A proline on a loop of the target, a CHRD domain-containing protein from unclassified Acidobacteriota, touches all three helices of a 71-residue starting minibinder.

Target sequence: MSRMHRSIALFAIASCVFLAACNDNGTTTPSAAPVVFSATLVPSNEVPPVSNAEQAGHGAVQIQFDLTRDAGGAITGAVGTFYFQLTGYPPGTTIVGAHIHPAPAGVNGPVIISTGLATANTRVLDDGTGEFSFTGVFADPALVQQIINNPPAFYFNVHSTTNPGGFSRGQLVRVQ

Starting binder: MDLDSMSPDELLEALPELTNVVEAHGLYLDEEDLMGDDPPDTGPPERRAFAREVRAVYREIYRALAERAAQ

Structure prediction before any mutation:
Amino acid sequence: MSRMHRSIALFAIASCVFLAACNDNGTTTPSAAPVVFSATLVPSNEVPPVSNAEQAGHGAVQIQFDLTRDAGGAITGAVGTFYFQLTGYPPGTTIVGAHIHPAPAGVNGPVIISTGLATANTRVLDDGTGEFSFTGVFADPALVQQIINNPPAFYFNVHSTTNPGGFSRGQLVRVQ
Amino acid sequence: MDLDSMSPDELLEALPELTNVVEAHGLYLDEEDLMGDDPPDTGPPERRAFAREVRAVYREIYRALAERAAQ
Repeated sequence: MSRMHRSIALFAIASCVFLAACNDNGTTTPSAAPVVFSATLVPSNEVPPVSNAEQAGHGAVQIQFDLTRDAGGAITGAVGTFYFQLTGYPPGTTIVGAHIHPAPAGVNGPVIISTGLATANTRVLDDGTGEFSFTGVFADPALVQQIINNPPAFYFNVHSTTNPGGFSRGQLVRVQ
Repeated sequence: MDLDSMSPDELLEALPELTNVVEAHGLYLDEEDLMGDDPPDTGPPERRAFAREVRAVYREIYRALAERAAQ
């Protein structure tokens, strides 16, 4: 009796382990989970580094992309949510743009994804501090795929009237 | 240069390389210049022609990247 029960139990355990190893979740439904990036924003990361009063500040950004995928897993839609905060800047610093750019640290790249912050809808750091959110930002799926492939090849940059080339910058790191 | 033969990594690397050259010539194209409907139209004629050529190259690289993702 006891030998037969032990043999049956061992067989059942081995069957469960074998089935679990063969039937892991690798099938069918694409994940709809968002991807999230962050960066520490500092004026000394600009090229050239900020050398006026706006050099005193710092900040951070979080960037979330909510993705749509086809059956093959290719990204077919991307909607961005940008949240950034800035502190320690001169009071009245006027923000005229905030974007993702393609370049490694120490090199400038062109704009590829805009938050929608522009000269027509500026933001002001009244006391040198502020936080801002931009939602519903349509992004090119191809560019988002490239950011997912190599986040540090891209940077987030905030631009001011005083520093139109940018006053706070950081390379992207994937956090989710 | 044949953009159709370039990998996504090579296309991405071309963007900062172009920006480095362009900025060395004192040209700065903002979001509106690159993404907007109209090319840059201020300054002397040779500067406008240069800016228009640079804008076209950036936009060709963006298009080539989009084509790679759609494959």

Every structure and outcome here is a computational prediction, with nothing measured at the bench. Each round makes one or two swaps in the best design so far, and only improvements carry forward.

## Round 1: Leu12 and Pro16

The binder's first helix takes glutamate in place of both Leu12, which rests against target Gln146 and Phe154, and Pro16, which touches target Ala103. Predicted target engagement falls relative to the starting design. No reliable binding pose emerges. Two charges may suit this largely nonpolar patch poorly, though neither swap can be blamed alone.

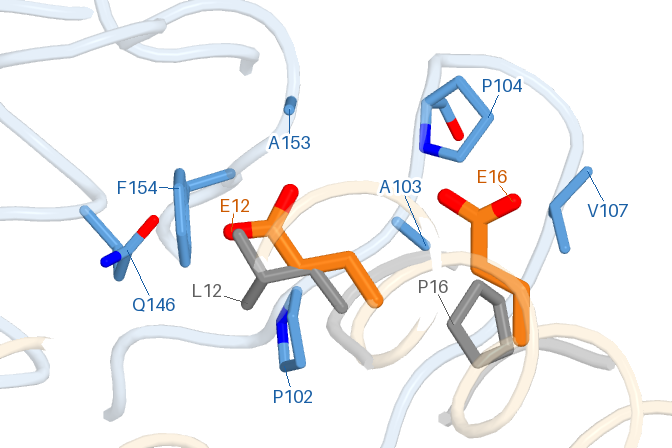
Glutamates at 12 and 16, overlaid on the earlier pose near target Ala103, Gln146 and Phe154, with old side chains gray, new ones orange and target residues blue. Throughout, dashed lines are the polar contacts of just the one model drawn; only those that persist from model to model count as bonds in the text.

## Round 2: Thr19

Asparagine goes in place of Thr19, a first-helix residue lying against target Asn108 and Gly109. Introduced into this binder, the swap is a setback for predicted binding. The complex becomes uncertain, leaving no contacts to explain why.

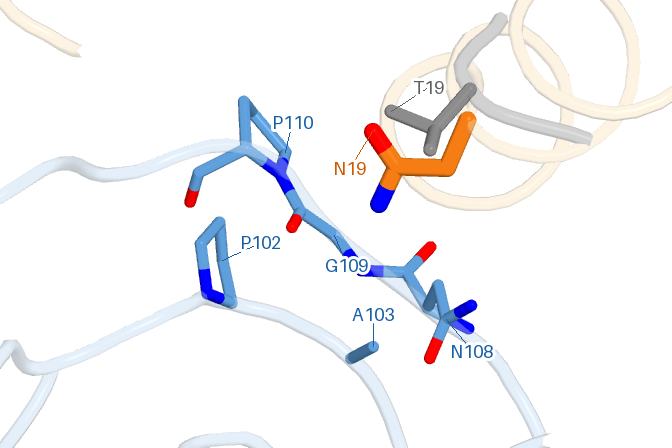
Asparagine in place of Thr19, overlaid on the earlier pose beside target Asn108, Gly109 and Pro110.

## Round 3: Ala69

Near the binder's C-terminus, Ala69 touches target Ala142. Glutamate in its place shifts modelled binding unfavorably. The binder has no dependable placement, perhaps because the new negative charge is repelled by nearby target Asp140.

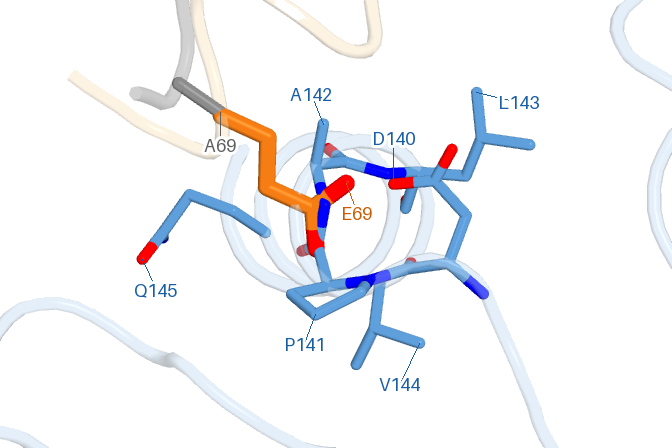
Glutamate in place of Ala69, overlaid on the earlier pose near target Asp140 and Ala142.

## Round 4: Pro8

The first helix takes aspartate in place of Pro8, which only grazes target Gln146. Basically, the swap pushes expected binding downward. The pose is uncertain, and so faint an original contact hardly explains the loss.

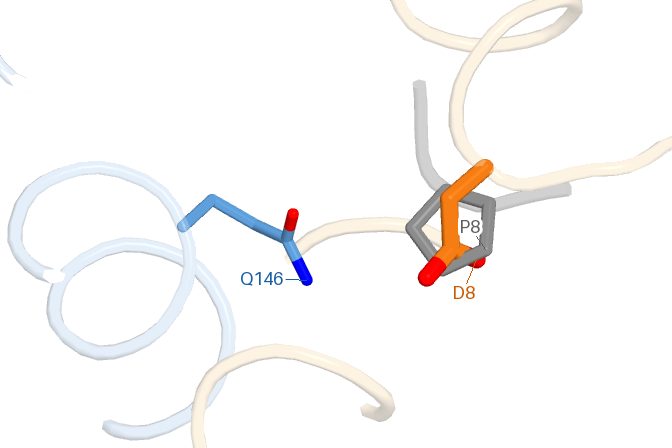
Aspartate in place of Pro8, overlaid on the earlier pose beside target Gln146.

## Round 5: Glu23

Next comes arginine in place of Glu23, which hydrogen-bonds from the first helix to target Asn108. This binder is predicted to bind more weakly than the best design so far. No clear pose forms. Glutamate can accept a hydrogen bond from the asparagine's amide, a role arginine's side chain is unlikely to fill.

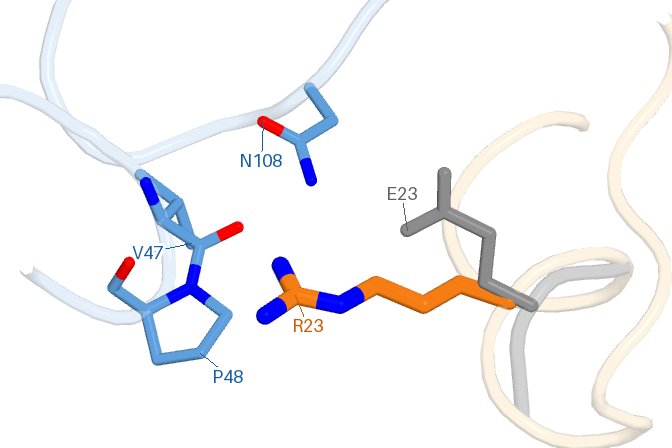
Arginine in place of Glu23, overlaid on the earlier pose near target Val47, Pro48 and Asn108.

## Round 6: Pro16

Isoleucine goes in place of Pro16, the first-helix contact with target Ala103. The effect on computed target engagement is a large improvement, and the swap is kept.

Ile16 reaches both Pro102 and Ala103 of the target. Binder Pro8 gains contact with target Gln146, Leu12 gains Pro102, and Tyr28 hydrogen-bonds to the backbone of Pro164. Binder Leu15 and Leu34 leave Pro102 and Pro110, respectively. Isoleucine probably covers this nonpolar patch better, and it restores the backbone NH that proline lacks, which may steady the helix.

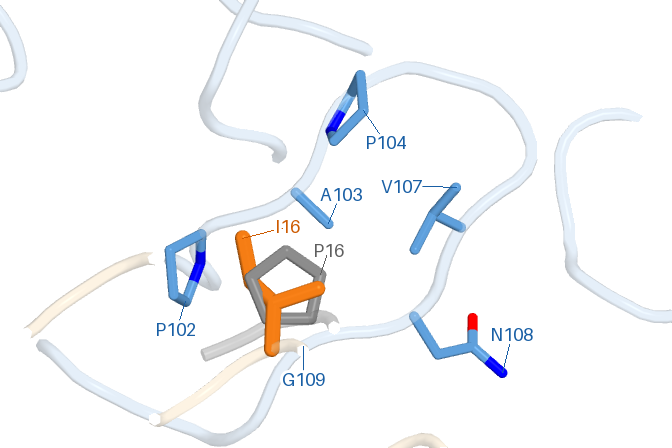
Isoleucine in place of Pro16, beside target Pro102 and Ala103.

## Round 7: Glu23 and Glu32

The binder takes leucine in place of Glu23, which hydrogen-bonds to target Asn108, and asparagine in place of second-helix Glu32, which brushes target Thr119. Together they are a major setback for predicted binding. No trustworthy pose remains. Leucine's inability to keep the hydrogen bond is a plausible cause, but the two swaps are not separated.

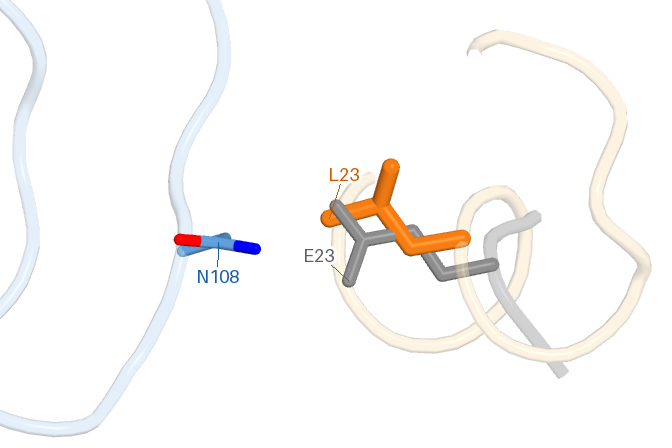
Leucine in place of Glu23, overlaid on the earlier pose beside target Asn108.

## Round 8: Leu15 and Tyr28

Isoleucine goes in place of first-helix Leu15, which touches target Pro110, and lysine in place of Tyr28, a binder loop residue that lies against target Pro164 and Gly165 and bonds to the former's backbone. Placed in the best design so far, the pair shifts modelled binding sharply for the worse. The pose is unresolved. Losing the aromatic ring, adding a beta-branched residue to the helix, or both could be responsible.

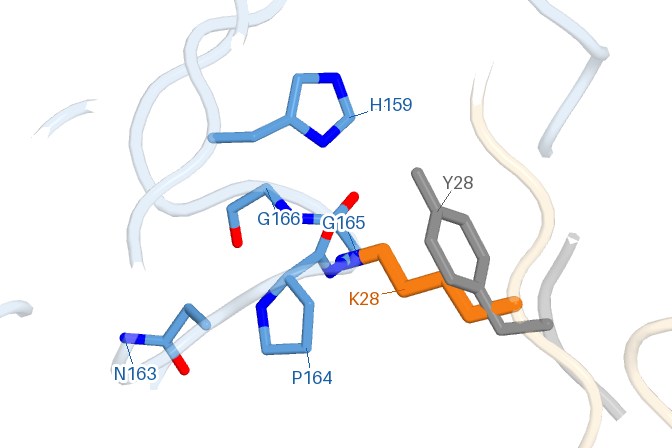
Lysine in place of Tyr28, overlaid on the earlier pose near target His159, Pro164 and Gly165.

## Round 9: Glu23

Threonine goes in place of Glu23, the binder's hydrogen-bond partner for target Asn108. This pushes expected binding steeply downward. No convincing pose appears, and threonine is probably too short to make the bond. Alongside the arginine and leucine results, this suggests the position needs both reach and a hydrogen-bond acceptor.

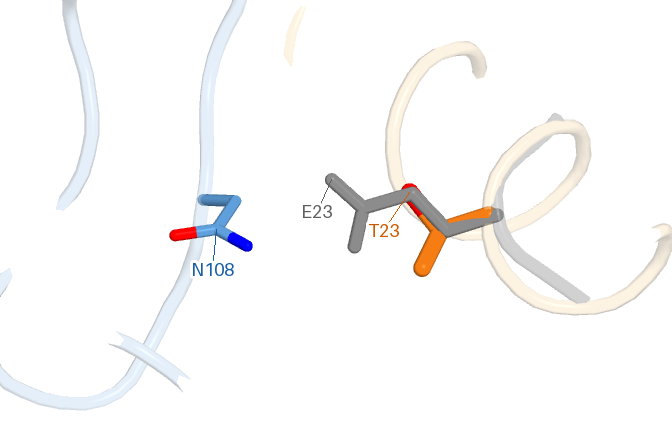
Threonine in place of Glu23, overlaid on the earlier pose beside target Asn108.

## Round 10: Thr19

Asparagine goes in place of Thr19, which touches target Asn108 and Gly109, this time in a binder carrying Ile16. It is predicted to bind far more strongly than the best design so far, and the swap stays.

Asn19 hydrogen-bonds to the backbone of target Asn108 and rests against Gly109 and Pro110. Binder Tyr28 gains target His159 but loses its bond to Pro164, and Leu12 leaves Pro102. Binder Tyr58 takes over the bond to the target's Val111 backbone from Tyr62, which now touches Ile112.

The same swap hurts the prediction in round 2, where the only difference is at position 16. Ile16 may seat the helix so that the amide can reach its partner. A rejected swap can deserve another try once its neighbors change.

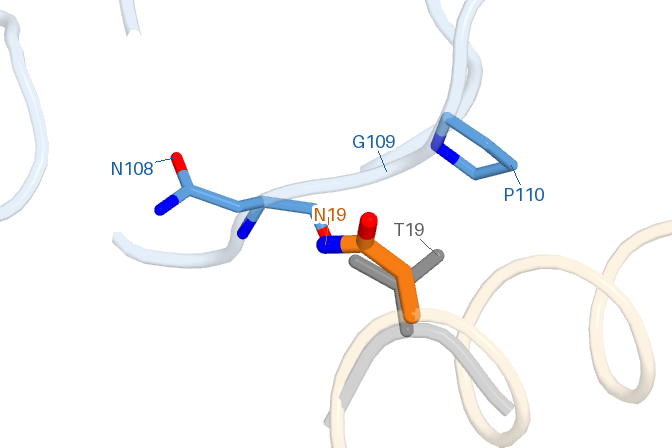
Asparagine in place of Thr19, beside target Asn108, Gly109 and Pro110.

## Round 11: Tyr28 and Ala66

The binder takes glutamine in place of Tyr28, which now hydrogen-bonds to target His159 and touches it, Pro164 and Gly165. It also takes lysine in place of third-helix Ala66, which touches target Asp140. Predicted target engagement is greatly reduced.

The pose moves: Gln28 keeps only a bond to the target's Gly165 backbone, while Lys66 still meets Asp140. Binder Glu31 loses target Val111, and Glu32 loses a bond to Thr119. As in round 8, the missing ring is a suspect, but a second swap clouds the case.

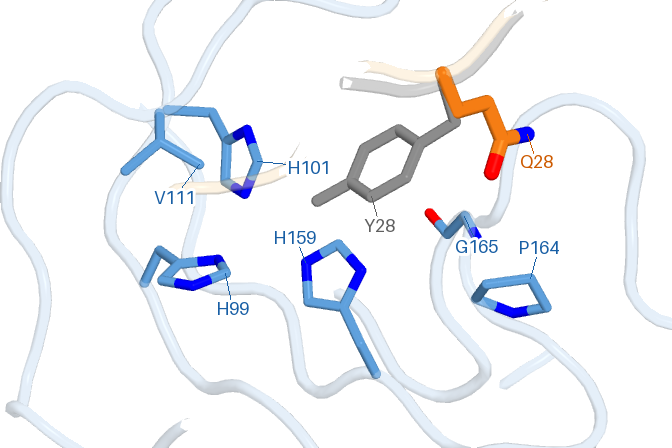
Glutamine in place of Tyr28, near target His159, Pro164 and Gly165.

## Round 12: Leu65

The third helix takes lysine in place of Leu65, which leans on target Leu143. In this binder, the swap is a severe setback for computed binding. The placement becomes unreliable, likely because a charged group disrupts a hydrophobic contact between two leucines.

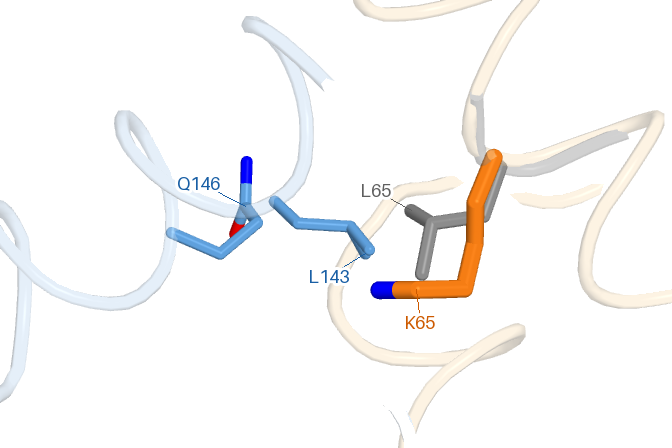
Lysine in place of Leu65, overlaid on the earlier pose near target Leu143 and Gln146.

## Round 13: Leu12

Binder Leu12 sits against target Gln146 and Phe154. Phenylalanine in its place shifts predicted binding very unfavorably. No firm pose results, and the rigid ring may be too bulky. With round 1, this suggests that size and shape matter here along with hydrophobicity.

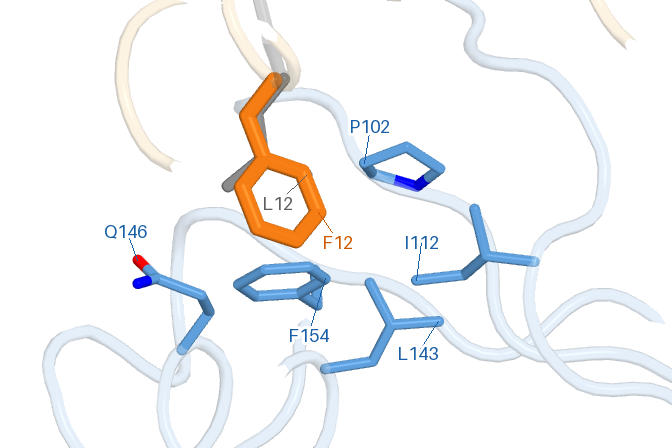
Phenylalanine in place of Leu12, near target Pro102, Gln146 and Phe154.

## Round 14: Arg63

Glutamine goes in place of Arg63, a third-helix residue without lasting target contact. Basically, expected binding stays about where it is, and the swap is not kept. Gln63 makes no lasting contact either. Binder Glu31 loses target Val111 and Glu32 loses its bond to Thr119, suggesting that these contacts contribute little.

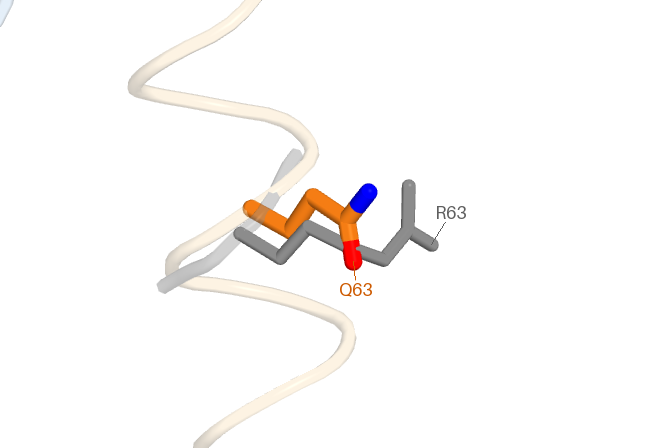
Glutamine in place of Arg63, with no target residue near enough to draw.

## Round 15: Glu32 and Ala69

The binder takes threonine in place of Glu32, which hydrogen-bonds to target Thr119, and lysine in place of Ala69, by now without a consistent target contact. This binder is predicted to bind more strongly than the best design so far, and both swaps carry forward.

Neither new residue holds a contact, and binder Glu31 loses target Val111. However, the binder's tail engages: Ala70 forms a backbone-to-backbone hydrogen bond with target Ile75, and Gln71 touches Ala74. Lysine may suit the region near target Asp140 better than the glutamate of round 3, but neither swap can take the credit alone.

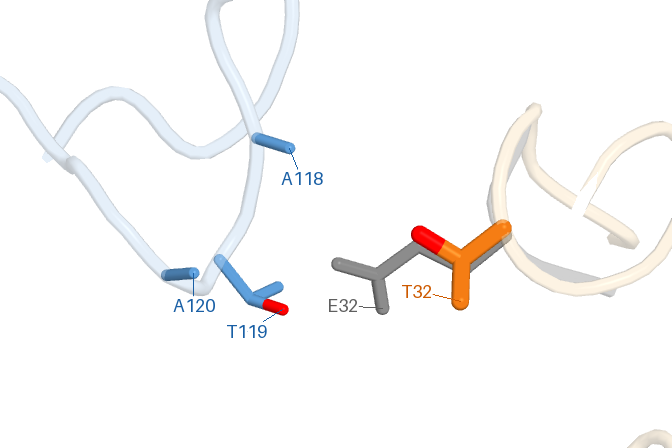
Threonine in place of Glu32, near target Ala118, Thr119 and Ala120.

## Round 16: Asn19

Threonine goes in place of binder Asn19, which bonds to the target's Asn108 backbone and touches Gly109 and Pro110. Modelled target engagement drops sharply. The pose loses definition, supporting the idea that the amide's hydrogen bond matters once Ile16 is present.

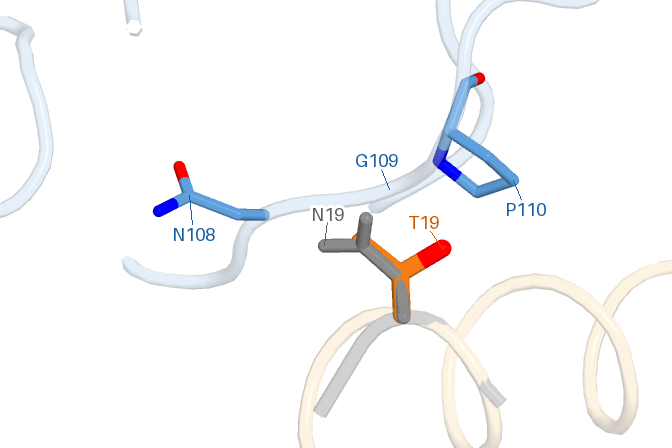
Threonine in place of Asn19, overlaid on the earlier pose beside target Asn108, Gly109 and Pro110.

## Round 17: Glu31

The second helix takes methionine in place of Glu31, which hydrogen-bonds to target His99 and Ser114. Introduced here, the swap is a large setback for predicted binding. No settled pose emerges. Methionine has similar reach, but probably cannot replace the carboxylate's two polar interactions.

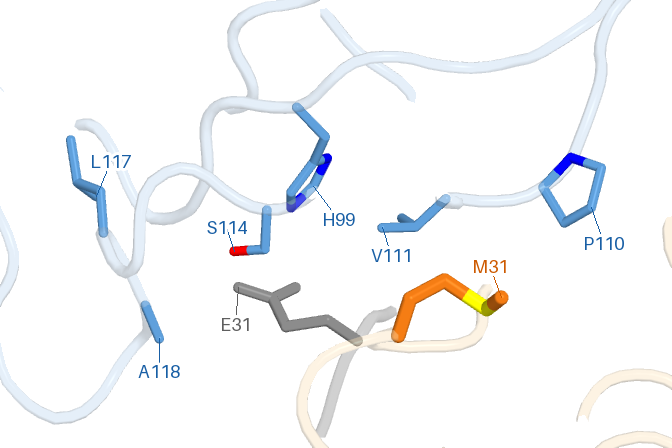
Methionine in place of Glu31, overlaid on the earlier pose near target His99 and Ser114.

## Round 18: Tyr62

Third-helix Tyr62 lies against target Ile112, Asp140 and Leu143, and hydrogen-bonds to Asp140. Aspartate in its place shifts computed binding heavily for the worse. The complex is uncertain. The swap likely both strips away hydrophobic packing and sets one acid near another.

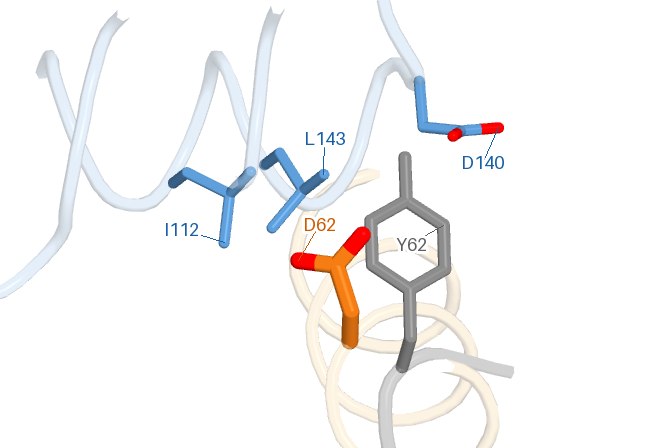
Aspartate in place of Tyr62, overlaid on the earlier pose near target Ile112, Asp140 and Leu143.

## The resulting design

The best design overall comes from round 15 and carries Ile16, Asn19, Thr32 and Lys69. Its interface is confidently modelled, and its predicted binding is far better than that of the start.

Final binder: MDLDSMSPDELLEALIELNNVVEAHGLYLDETDLMGDDPPDTGPPERRAFAREVRAVYREIYRALAERKAQ

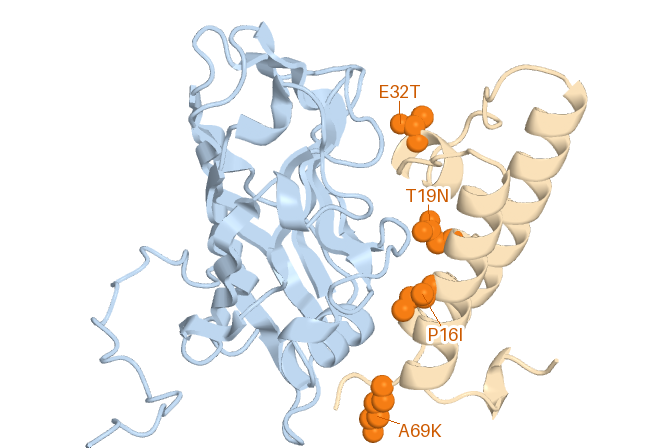
The final complex, with the target pale blue, the binder pale orange and the side chains that differ from the start as orange spheres.

## What this target wants

The predictions favor a binder that grips the target from Pro102 to Ile112. On the first helix, that means medium-sized aliphatic residues at 12 and 16, asparagine at 19 in company with Ile16, and a long hydrogen-bond acceptor, glutamate, at 23 for target Asn108. Binder Leu15, Met35 and Tyr58 cover target Pro110 through Ile112, though none is tested alone.

Around this center, the predictions favor glutamate at 31 for target His99 and Ser114, tyrosine at 62 for Ile112, Asp140 and Leu143, and leucine at 65 for Leu143. An aromatic ring at 28 probably helps, while Thr32 and Lys69 are supported only as a pair.

They disfavor charges at the hydrophobic contacts, extra bulk at 12, acids at 8 and 69, and swaps that give up the hydrogen bonds at 19, 23 or 31.